A nanobody against deoxyuridine 5'-triphosphate nucleotidohydrolase

A leucine in one loop of deoxyuridine 5'-triphosphate nucleotidohydrolase, the enzyme that hydrolyzes dUTP, lay where the first two binding loops of a designed nanobody converged. Around it, the target presented nonpolar side chains, open backbone groups and a few basic residues. All complexes described here were modeled, and all binding outcomes were predicted from them, not measured.

Target sequence: MKVKIINRSDFELPKYETSQSAGVDLKANIKEPIHLESLERCLVKTGLFIELPFGVEAQVRPRSGLALKKGITVLNSPGTIDADYRGEIGVILVNLSKETFTINSGDRIAQLVLAQHEQAEWQEEDTLTETQRGEGGFGSTGQ

Starting nanobody sequence: QVQLQESGGGLVQAGGSLRLSCAASGNIDLLYIMGWYRQAPGKEREFVAAINWDGLAAYADSVKGRFTISRDNAKNTVYLQMNSLKPEDTAVYYCASLTIAYWGQGTQVTVSS

Folding the sequences together gives this model.
Amino acid sequence: MKVKIINRSDFELPKYETSQSAGVDLKANIKEPIHLESLERCLVKTGLFIELPFGVEAQVRPRSGLALKKGITVLNSPGTIDADYRGEIGVILVNLSKETFTINSGDRIAQLVLAQHEQAEWQEEDTLTETQRGEGGFGSTGQ
Amino acid sequence: QVQLQESGGGLVQAGGSLRLSCAASGNIDLLYIMGWYRQAPGKEREFVAAINWDGLAAYADSVKGRFTISRDNAKNTVYLQMNSLKPEDTAVYYCASLTIAYWGQGTQVTVSS
């Protein structure tokens, strides 16, 4: 899908690594290295601003390899970027290891994943359509 | 793939305690960092606590000293012991894998005054 983006970072636009990648890597865009001590957290700016299509949200997710190998994960919940958000994309990192982790500008610190969402338009009914699976639990017509 | 099942929620008086459990299954590499989030009505979901495989834990400032996260790796279960509960702790509590950003269905905790 097409997504408008303003890039105020020192880096190229994020790219999907493969045609099957679910997300793009977000890079830290910071003036000085951040030394994240054990159990500390910090907000890391990306220099990126997006305008999502209607019905689309963006989720900031940890890089699983960084989480597994370095104990670095993202505290931002999924769905932190709604279609009406115009602020800078930020990543809240926490160090769940005993080692200090250094964040340099340009480091890949998180993933951004786009997701479509739907709002229900309720159609109130007294009965629902039968299905193959429904005959066992939903009062088969020949009951 | 990962499955998370929360339990232990309920109604409790202010000053009381509850222990939440999260039974996890699936690929163990995806369960390395586990945690709890909560969402009160009309508020955004917030971080509560996280714990790595080795037992190193981090907490939100609002729960430090009152809540303790722990895990039993033999049972693939994560616990949240909540003491000195306050009405503002009322929320739906979600178990999560913070290795892959996956959440369970949640369990309701209601703290009455």

Residues are numbered sequentially along each chain, not by an antibody scheme. The central leucine was target L96. The binder's CDR1 lay against a helix carrying A67 and L68, its CDR2 covered L39 and L96, and its CDR3 ran past T73 toward R61 and P62. Each variant was made from, and compared with, the best design up to that point, called the template.

Variant 1. The substitution was L to A at position 56 in CDR2, where the leucine had rested against target L39, L96 and S97. Given this change, the model expected greatly diminished binding. No reliable bound structure emerged, and the template was kept. A methyl group was probably too short to cover the two target leucines and shield them from water.

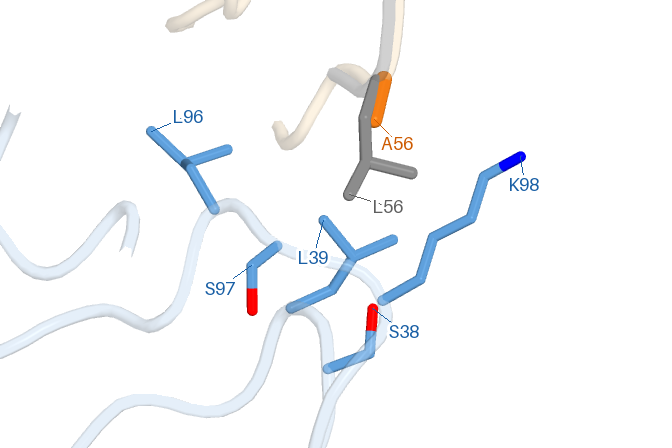
L to A at position 56, overlaid on the template's pose near target L39, L96 and S97, with the old side chain gray, the new one orange and target residues blue. Here and below, any dashes link polar atoms that lie close in one sampled model; a bond that most other predictions lack is treated as absent in the text.

Variant 2. A to Y at position 58 replaced a CDR2 alanine that had only grazed target L39 and L96. This substitution favored predicted binding, and the variant became the template. The tyrosine lay against target L39, L75, V94 and L96 and formed a hydrogen bond to R41, while binder Y59 lost its backbone hydrogen bond to that arginine. Fuller coverage of the nonpolar patch likely accounted for the gain.

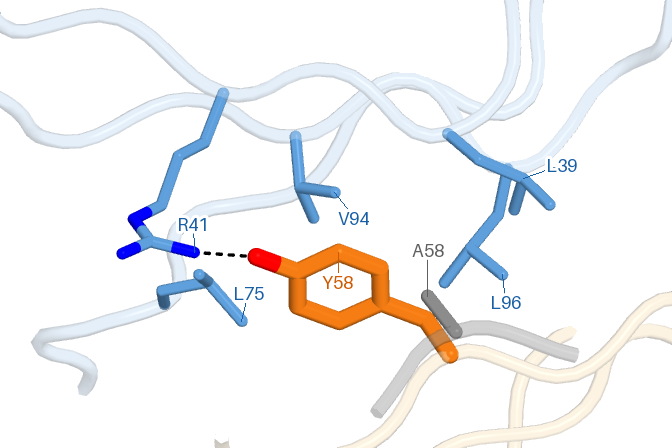
A to Y at position 58, with target L39, R41, L75, V94 and L96.

Variant 3. D to E at position 29 lengthened an acidic CDR1 side chain that had leaned on target L68. Swapped into the template, the change did not appreciably alter predicted binding, and it was not adopted. The glutamate met the same leucine. Since a leucine side chain offers a carboxylate no polar partner, the extra reach presumably had little to gain.

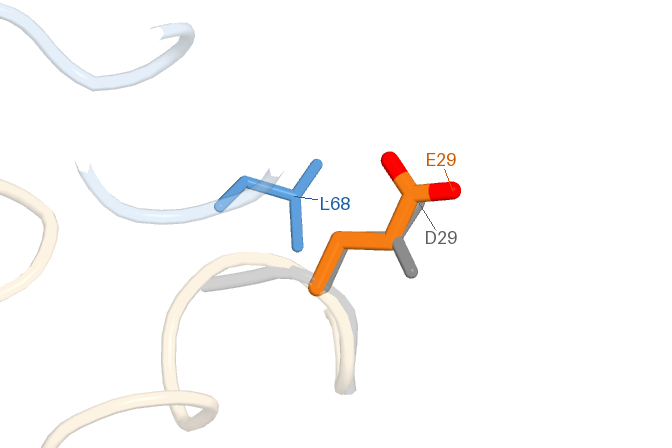
D to E at position 29, beside target L68.

Variant 4. Two CDR2 substitutions came together, A to S at position 57 and Y to A at position 58. Binder A57 had lightly brushed target L39 and L96, whereas Y58 had covered the nonpolar patch and bonded to R41. With this pair, predicted affinity fell, and the template stood. Both new residues made only marginal contact with L39 and L96, although binder Y59 recovered its bond to R41. Removal of the tyrosine was the likely cause, in keeping with variant 2, but the serine was never tested alone.

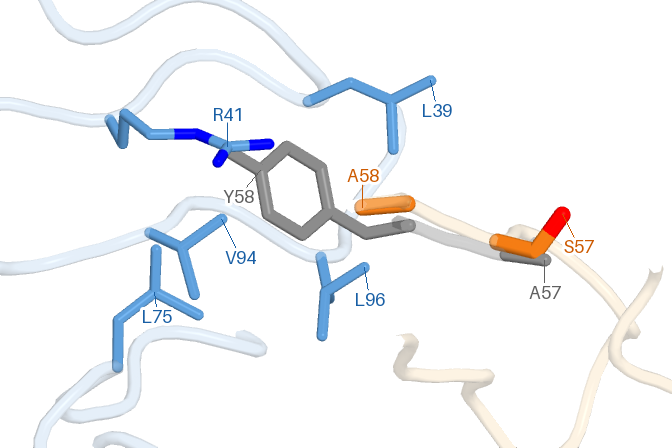
A to S at position 57 and Y to A at position 58, with target L39, R41, L75, V94 and L96.

Variant 5. Y to I at position 58 put a branched aliphatic group in place of the tyrosine that spanned target L39, L75, V94 and L96 and bonded to R41. The substitution was predicted to be unfavorable for binding and was discarded. Isoleucine retained L39, V94 and L96 but gave up L75 and the hydrogen bond. No new contact appeared in compensation, which may explain the decline.

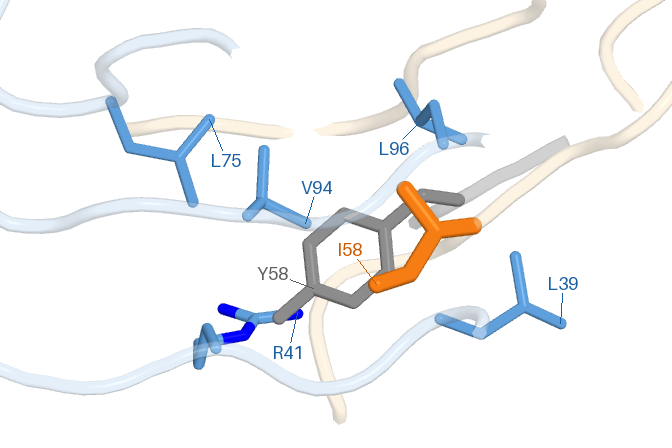
Y to I at position 58, with target L39, R41, L75, V94 and L96.

Variant 6. L to T at position 98 altered a CDR3 residue that had both pressed against target T73 and made a backbone hydrogen bond to it. Given the threonine, the model expected much weaker binding, so the leucine stayed. The complex could not be modeled with confidence. Threonine has the same backbone groups, which suggested that the leucine's shape and nonpolar surface had helped hold the loop in position.

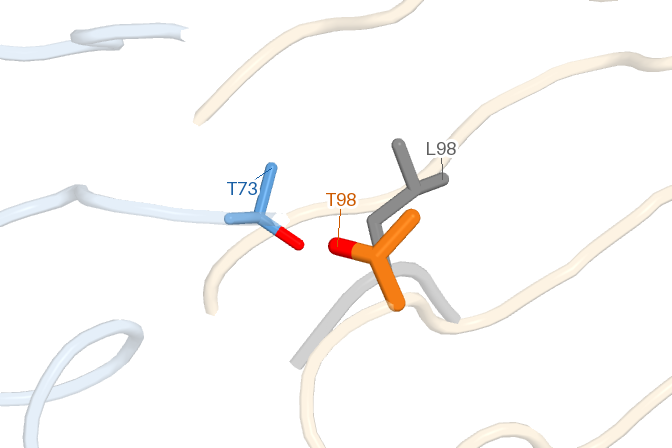
L to T at position 98, overlaid on the template's pose beside target T73.

Variant 7. N to K at position 52 in CDR2 was combined with T to S at position 99 in CDR3. Binder N52 had formed a hydrogen bond to the backbone of target L96, and T99 had touched A67. The pair strongly disfavored predicted binding and was not retained. No dependable pose was found. A long, charged lysine may have been unable to replace the compact amide, and serine lacked the threonine's methyl group, but the two effects could not be separated.

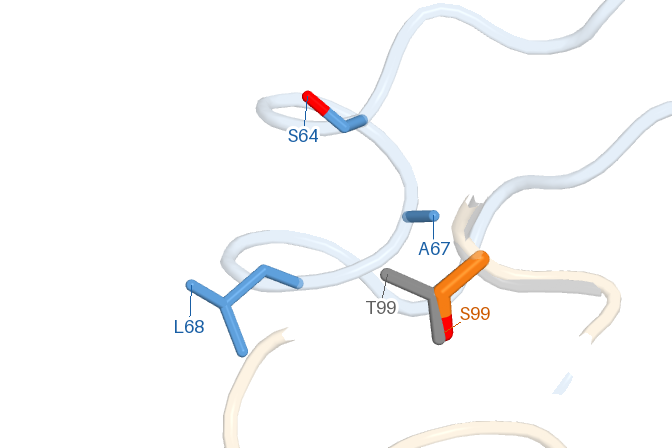
T to S at position 99, overlaid on the template's pose near target S64, A67 and L68.

Variant 8. L to E at position 30 in CDR1 accompanied Y to V at position 58. Binder L30 had made no persistent target contact, while Y58 had engaged the nonpolar patch and R41. Introduced together, the substitutions boosted predicted binding, and both entered the template. E30 likewise had no steady partner, and V58 sat against target L39, V94 and L96. Binder Y59 regained its backbone bond to R41, and binder L56 lost contact with L39.

Valine may have covered the patch while leaving room for the Y59 bond, a combination that isoleucine had not achieved. Glutamate may also have suited a position away from the target better than leucine did. Neither substitution was tried alone, so neither could be credited.

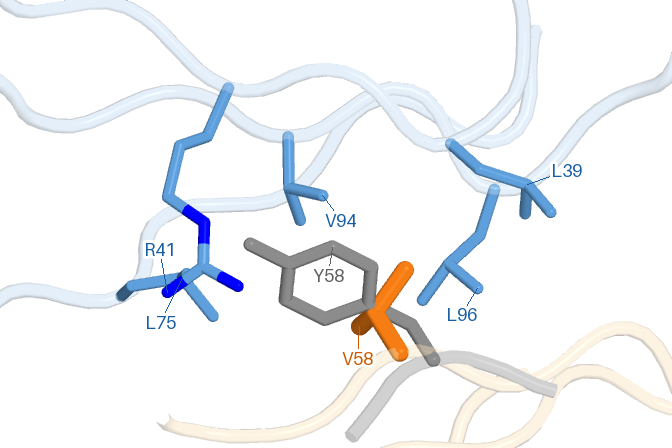
Y to V at position 58, with target L39, R41, L75, V94 and L96.

Variant 9. A to D at position 101 placed an acid in CDR3 where alanine had touched target R61 and P62. With this substitution, predicted affinity dropped, and the template was unchanged. The aspartate kept both contacts and even formed a salt bridge with R61. The cost of stripping water from a carboxylate beside proline and the arginine's aliphatic stem may have exceeded the benefit of pairing the charges.

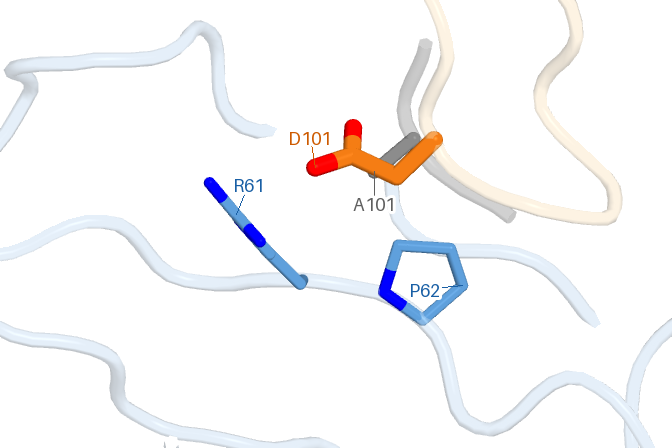
A to D at position 101, with target R61 and P62.

Variant 10. L to W at position 98 enlarged the CDR3 residue that lay on target T73 and bonded to it through the backbone. The substitution was predicted to be highly unfavorable for binding and was dropped. The model gave no trustworthy complex. The indole was probably too bulky for the space. Together with the threonine of variant 6, it suggested a position that needed a nonpolar group of about leucine's size.

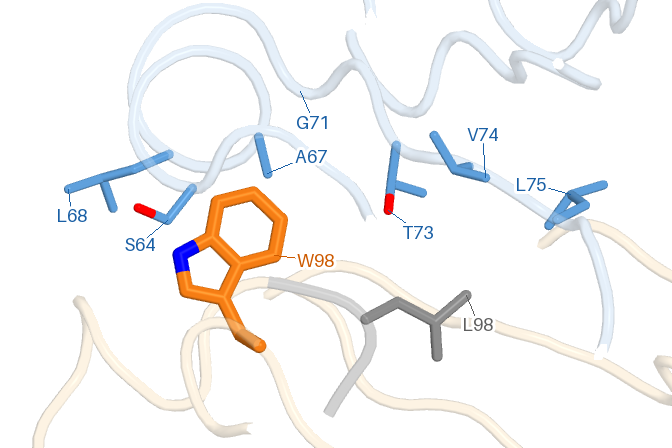
L to W at position 98, overlaid on the template's pose among target A67, L68, G71, T73 and L75.

Variant 11. N to G at position 52 was paired with V to P at position 58. The asparagine had bonded to the backbone of target L96, and the valine had rested on L39, V94 and L96. Given both substitutions, the model expected sharply diminished binding, and neither was kept. The binding geometry was left uncertain. Glycine removed the bonding side chain, while proline restricted the backbone and removed an amide hydrogen, so either could have disturbed CDR2.

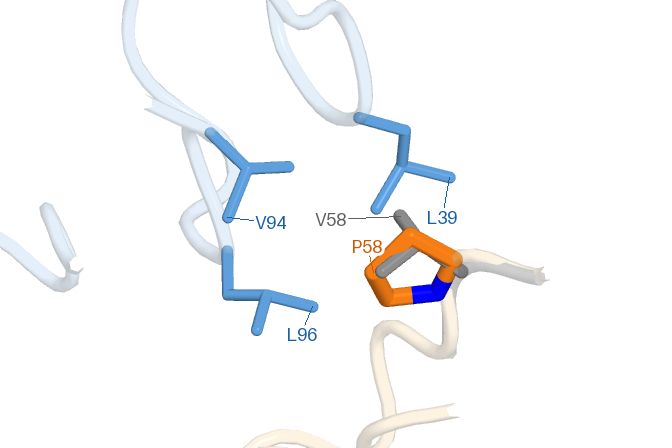
V to P at position 58, overlaid on the template's pose with target L39, V94 and L96.

Variant 12. D to W at position 29 came with Y to Q at position 59. Binder D29 had contacted target L68, and the backbone of Y59 had bonded to R41. These substitutions heavily disfavored predicted binding, leaving the template in place. No convincing pose was obtained. Tryptophan may have crowded the target helix where the slimmer glutamate had been tolerated, or the tyrosine ring may have been needed to support CDR2. Their contributions remained unresolved.

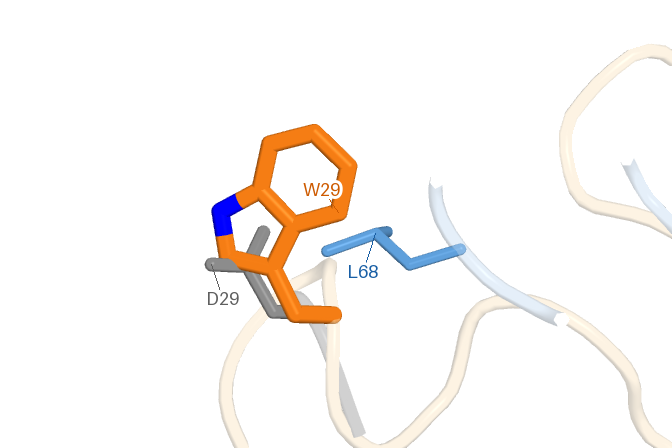
D to W at position 29, overlaid on the template's pose beside target L68.

Variant 13. I to L at position 33 exchanged one isomer for another in CDR1, where the isoleucine had nestled among target A67, G71, T73 and L96. Placed in the template, the change severely impaired predicted binding and was rejected. The variant could not be positioned reliably on the target. Because size and hydrophobicity were essentially preserved, the likely issue was shape: isoleucine branches one carbon closer to the backbone than leucine.

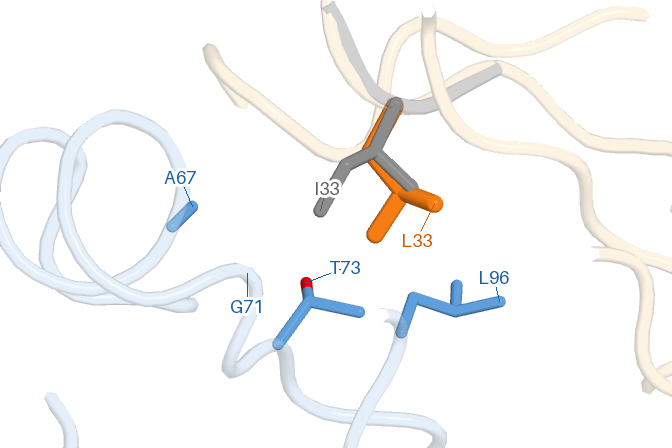
I to L at position 33, overlaid on the template's pose with target A67, G71, T73 and L96.

Variant 14. I to L at position 100 made the same exchange in CDR3, at a residue that had only skimmed target P62 and S64. With leucine there, predicted affinity declined, and isoleucine was retained. L100 held no stable target contact, while binder T99 picked up a contact with L68. A small shift of the loop was possible, but these contacts did not clearly explain the result.

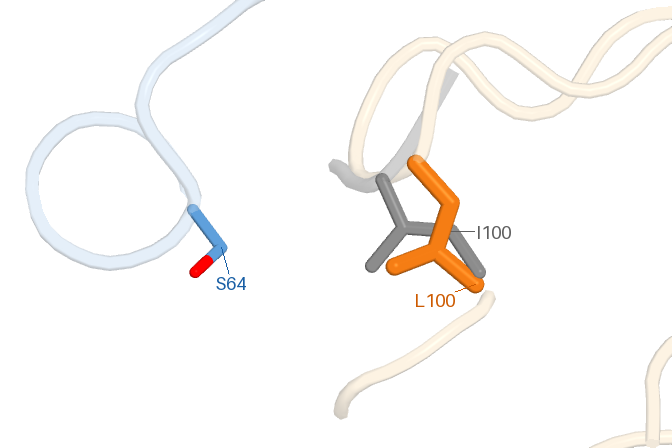
I to L at position 100, near target S64.

Variant 15. A to G at position 50 removed a CDR2 methyl group at the fringe of target L96. The substitution was unfavorable for predicted binding and was not carried forward. Glycine remained marginally in touch with L96, and binder L56 regained contact with L39. The contacts offered no evident reason for the loss, though glycine may have loosened the start of CDR2.

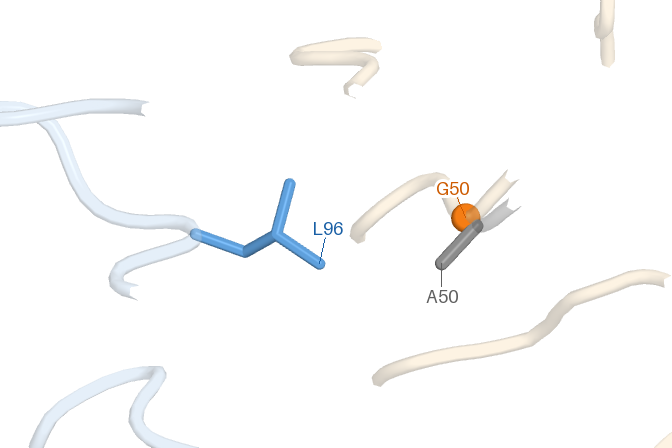
A to G at position 50, near target L96.

Variant 16. A to W at position 101 introduced a large aromatic group where alanine had met target R61 and P62. Given this substitution, the model expected improved binding, and the variant became the template. Tryptophan kept those contacts, extended to target P78 and formed a hydrogen bond with Q59. Proline rings and arginine side chains are good partners for an indole. The contrast with aspartate suggested that this area rewarded broad, uncharged contact more than an opposing charge.

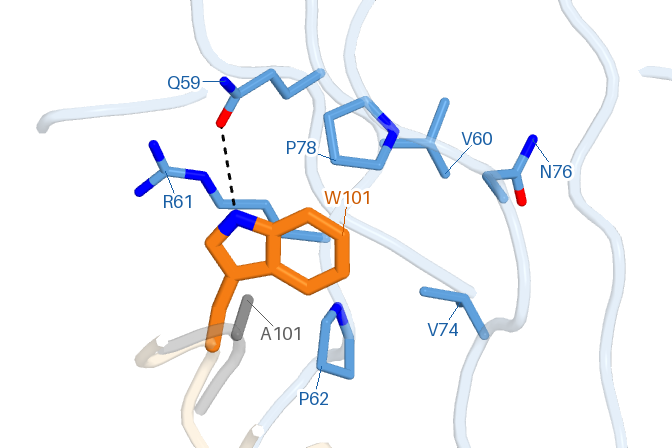
A to W at position 101, with target Q59, R61, P62 and P78.

Variant 17. I to V at position 28 shortened a CDR1 side chain that had just reached target L68. The substitution had an essentially neutral influence on predicted binding, and the template was kept. Valine made no lasting target contact, so the isoleucine's glancing touch had probably contributed little.

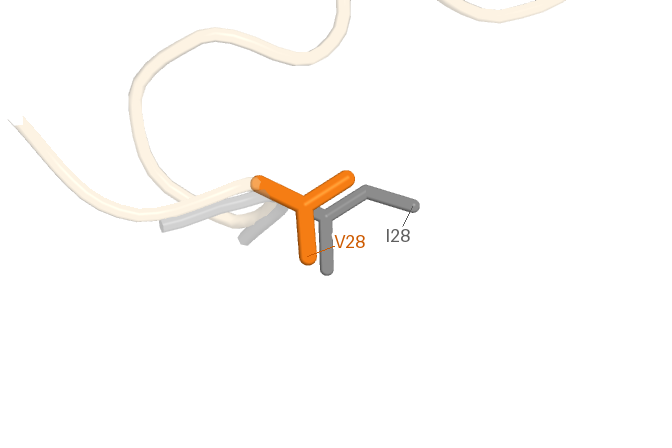
I to V at position 28, with no target residue close enough to be drawn.

Variant 18. L to G at position 56 removed the CDR2 side chain that in this template lay along target L96, S97 and K98. Swapped in, glycine greatly impaired predicted binding and was not adopted. It retained only faint contact with target L39 and L96. As with alanine in variant 1, the probable cause was loss of nonpolar cover over the L96 loop.

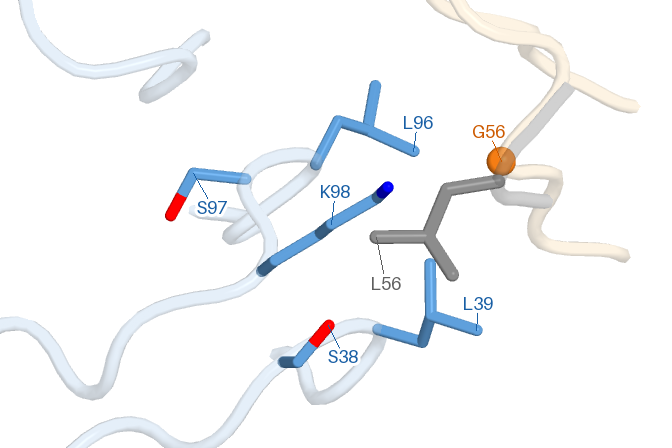
L to G at position 56, with target L39, L96, S97 and K98.

The best design overall was variant 16, which differed from the start by L to E at position 30, A to V at position 58 and A to W at position 101. Its interface was modeled with confidence, and its predicted binding was far better than that of the starting nanobody.

Final nanobody sequence: QVQLQESGGGLVQAGGSLRLSCAASGNIDELYIMGWYRQAPGKEREFVAAINWDGLAVYADSVKGRFTISRDNAKNTVYLQMNSLKPEDTAVYYCASLTIWYWGQGTQVTVSS

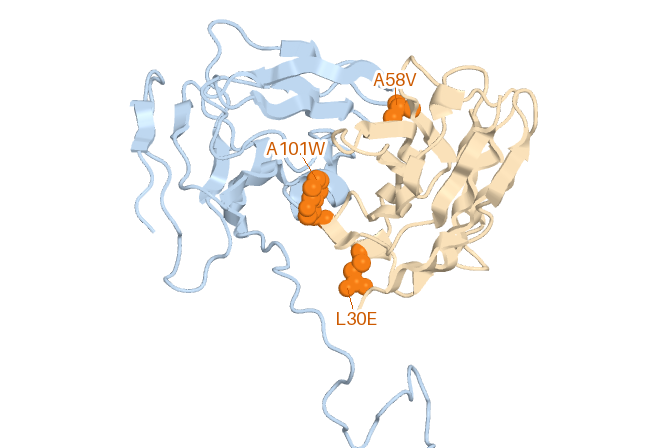
The whole final complex, with the target pale blue, the binder pale orange and the side chains that differ from the start as orange spheres.

The predictions favored closely fitted nonpolar side chains around target L96 and T73: isoleucine at binder position 33 and leucine at positions 56 and 98. At position 58 they favored coverage of target L39, V94 and L96, by tyrosine or, in the best design, by valine accompanied by E30. At position 101 they favored tryptophan, which reached across target Q59, R61, P62 and P78.

Hydrogen bonds involving backbone groups framed these contacts, linking binder Y37 to target L75, R45 to S77, N52 to L96, Y59 to R41 and L98 to T73. The binder's framework also contributed nonpolar surface, with F47 on target L75 and W103 on P78. N52 and Y59 appeared worth preserving, although they were changed only alongside other residues.

The predictions tolerated conservative substitutions at binder positions 28 and 29. They argued against truncating position 56, moving to threonine or tryptophan at 98, placing glycine at 50, or adding aspartate at 101 for the sake of a salt bridge. They also disfavored leucine in place of isoleucine at 33 and 100, suggesting that on this target the shape of a side chain mattered as well as its hydrophobicity.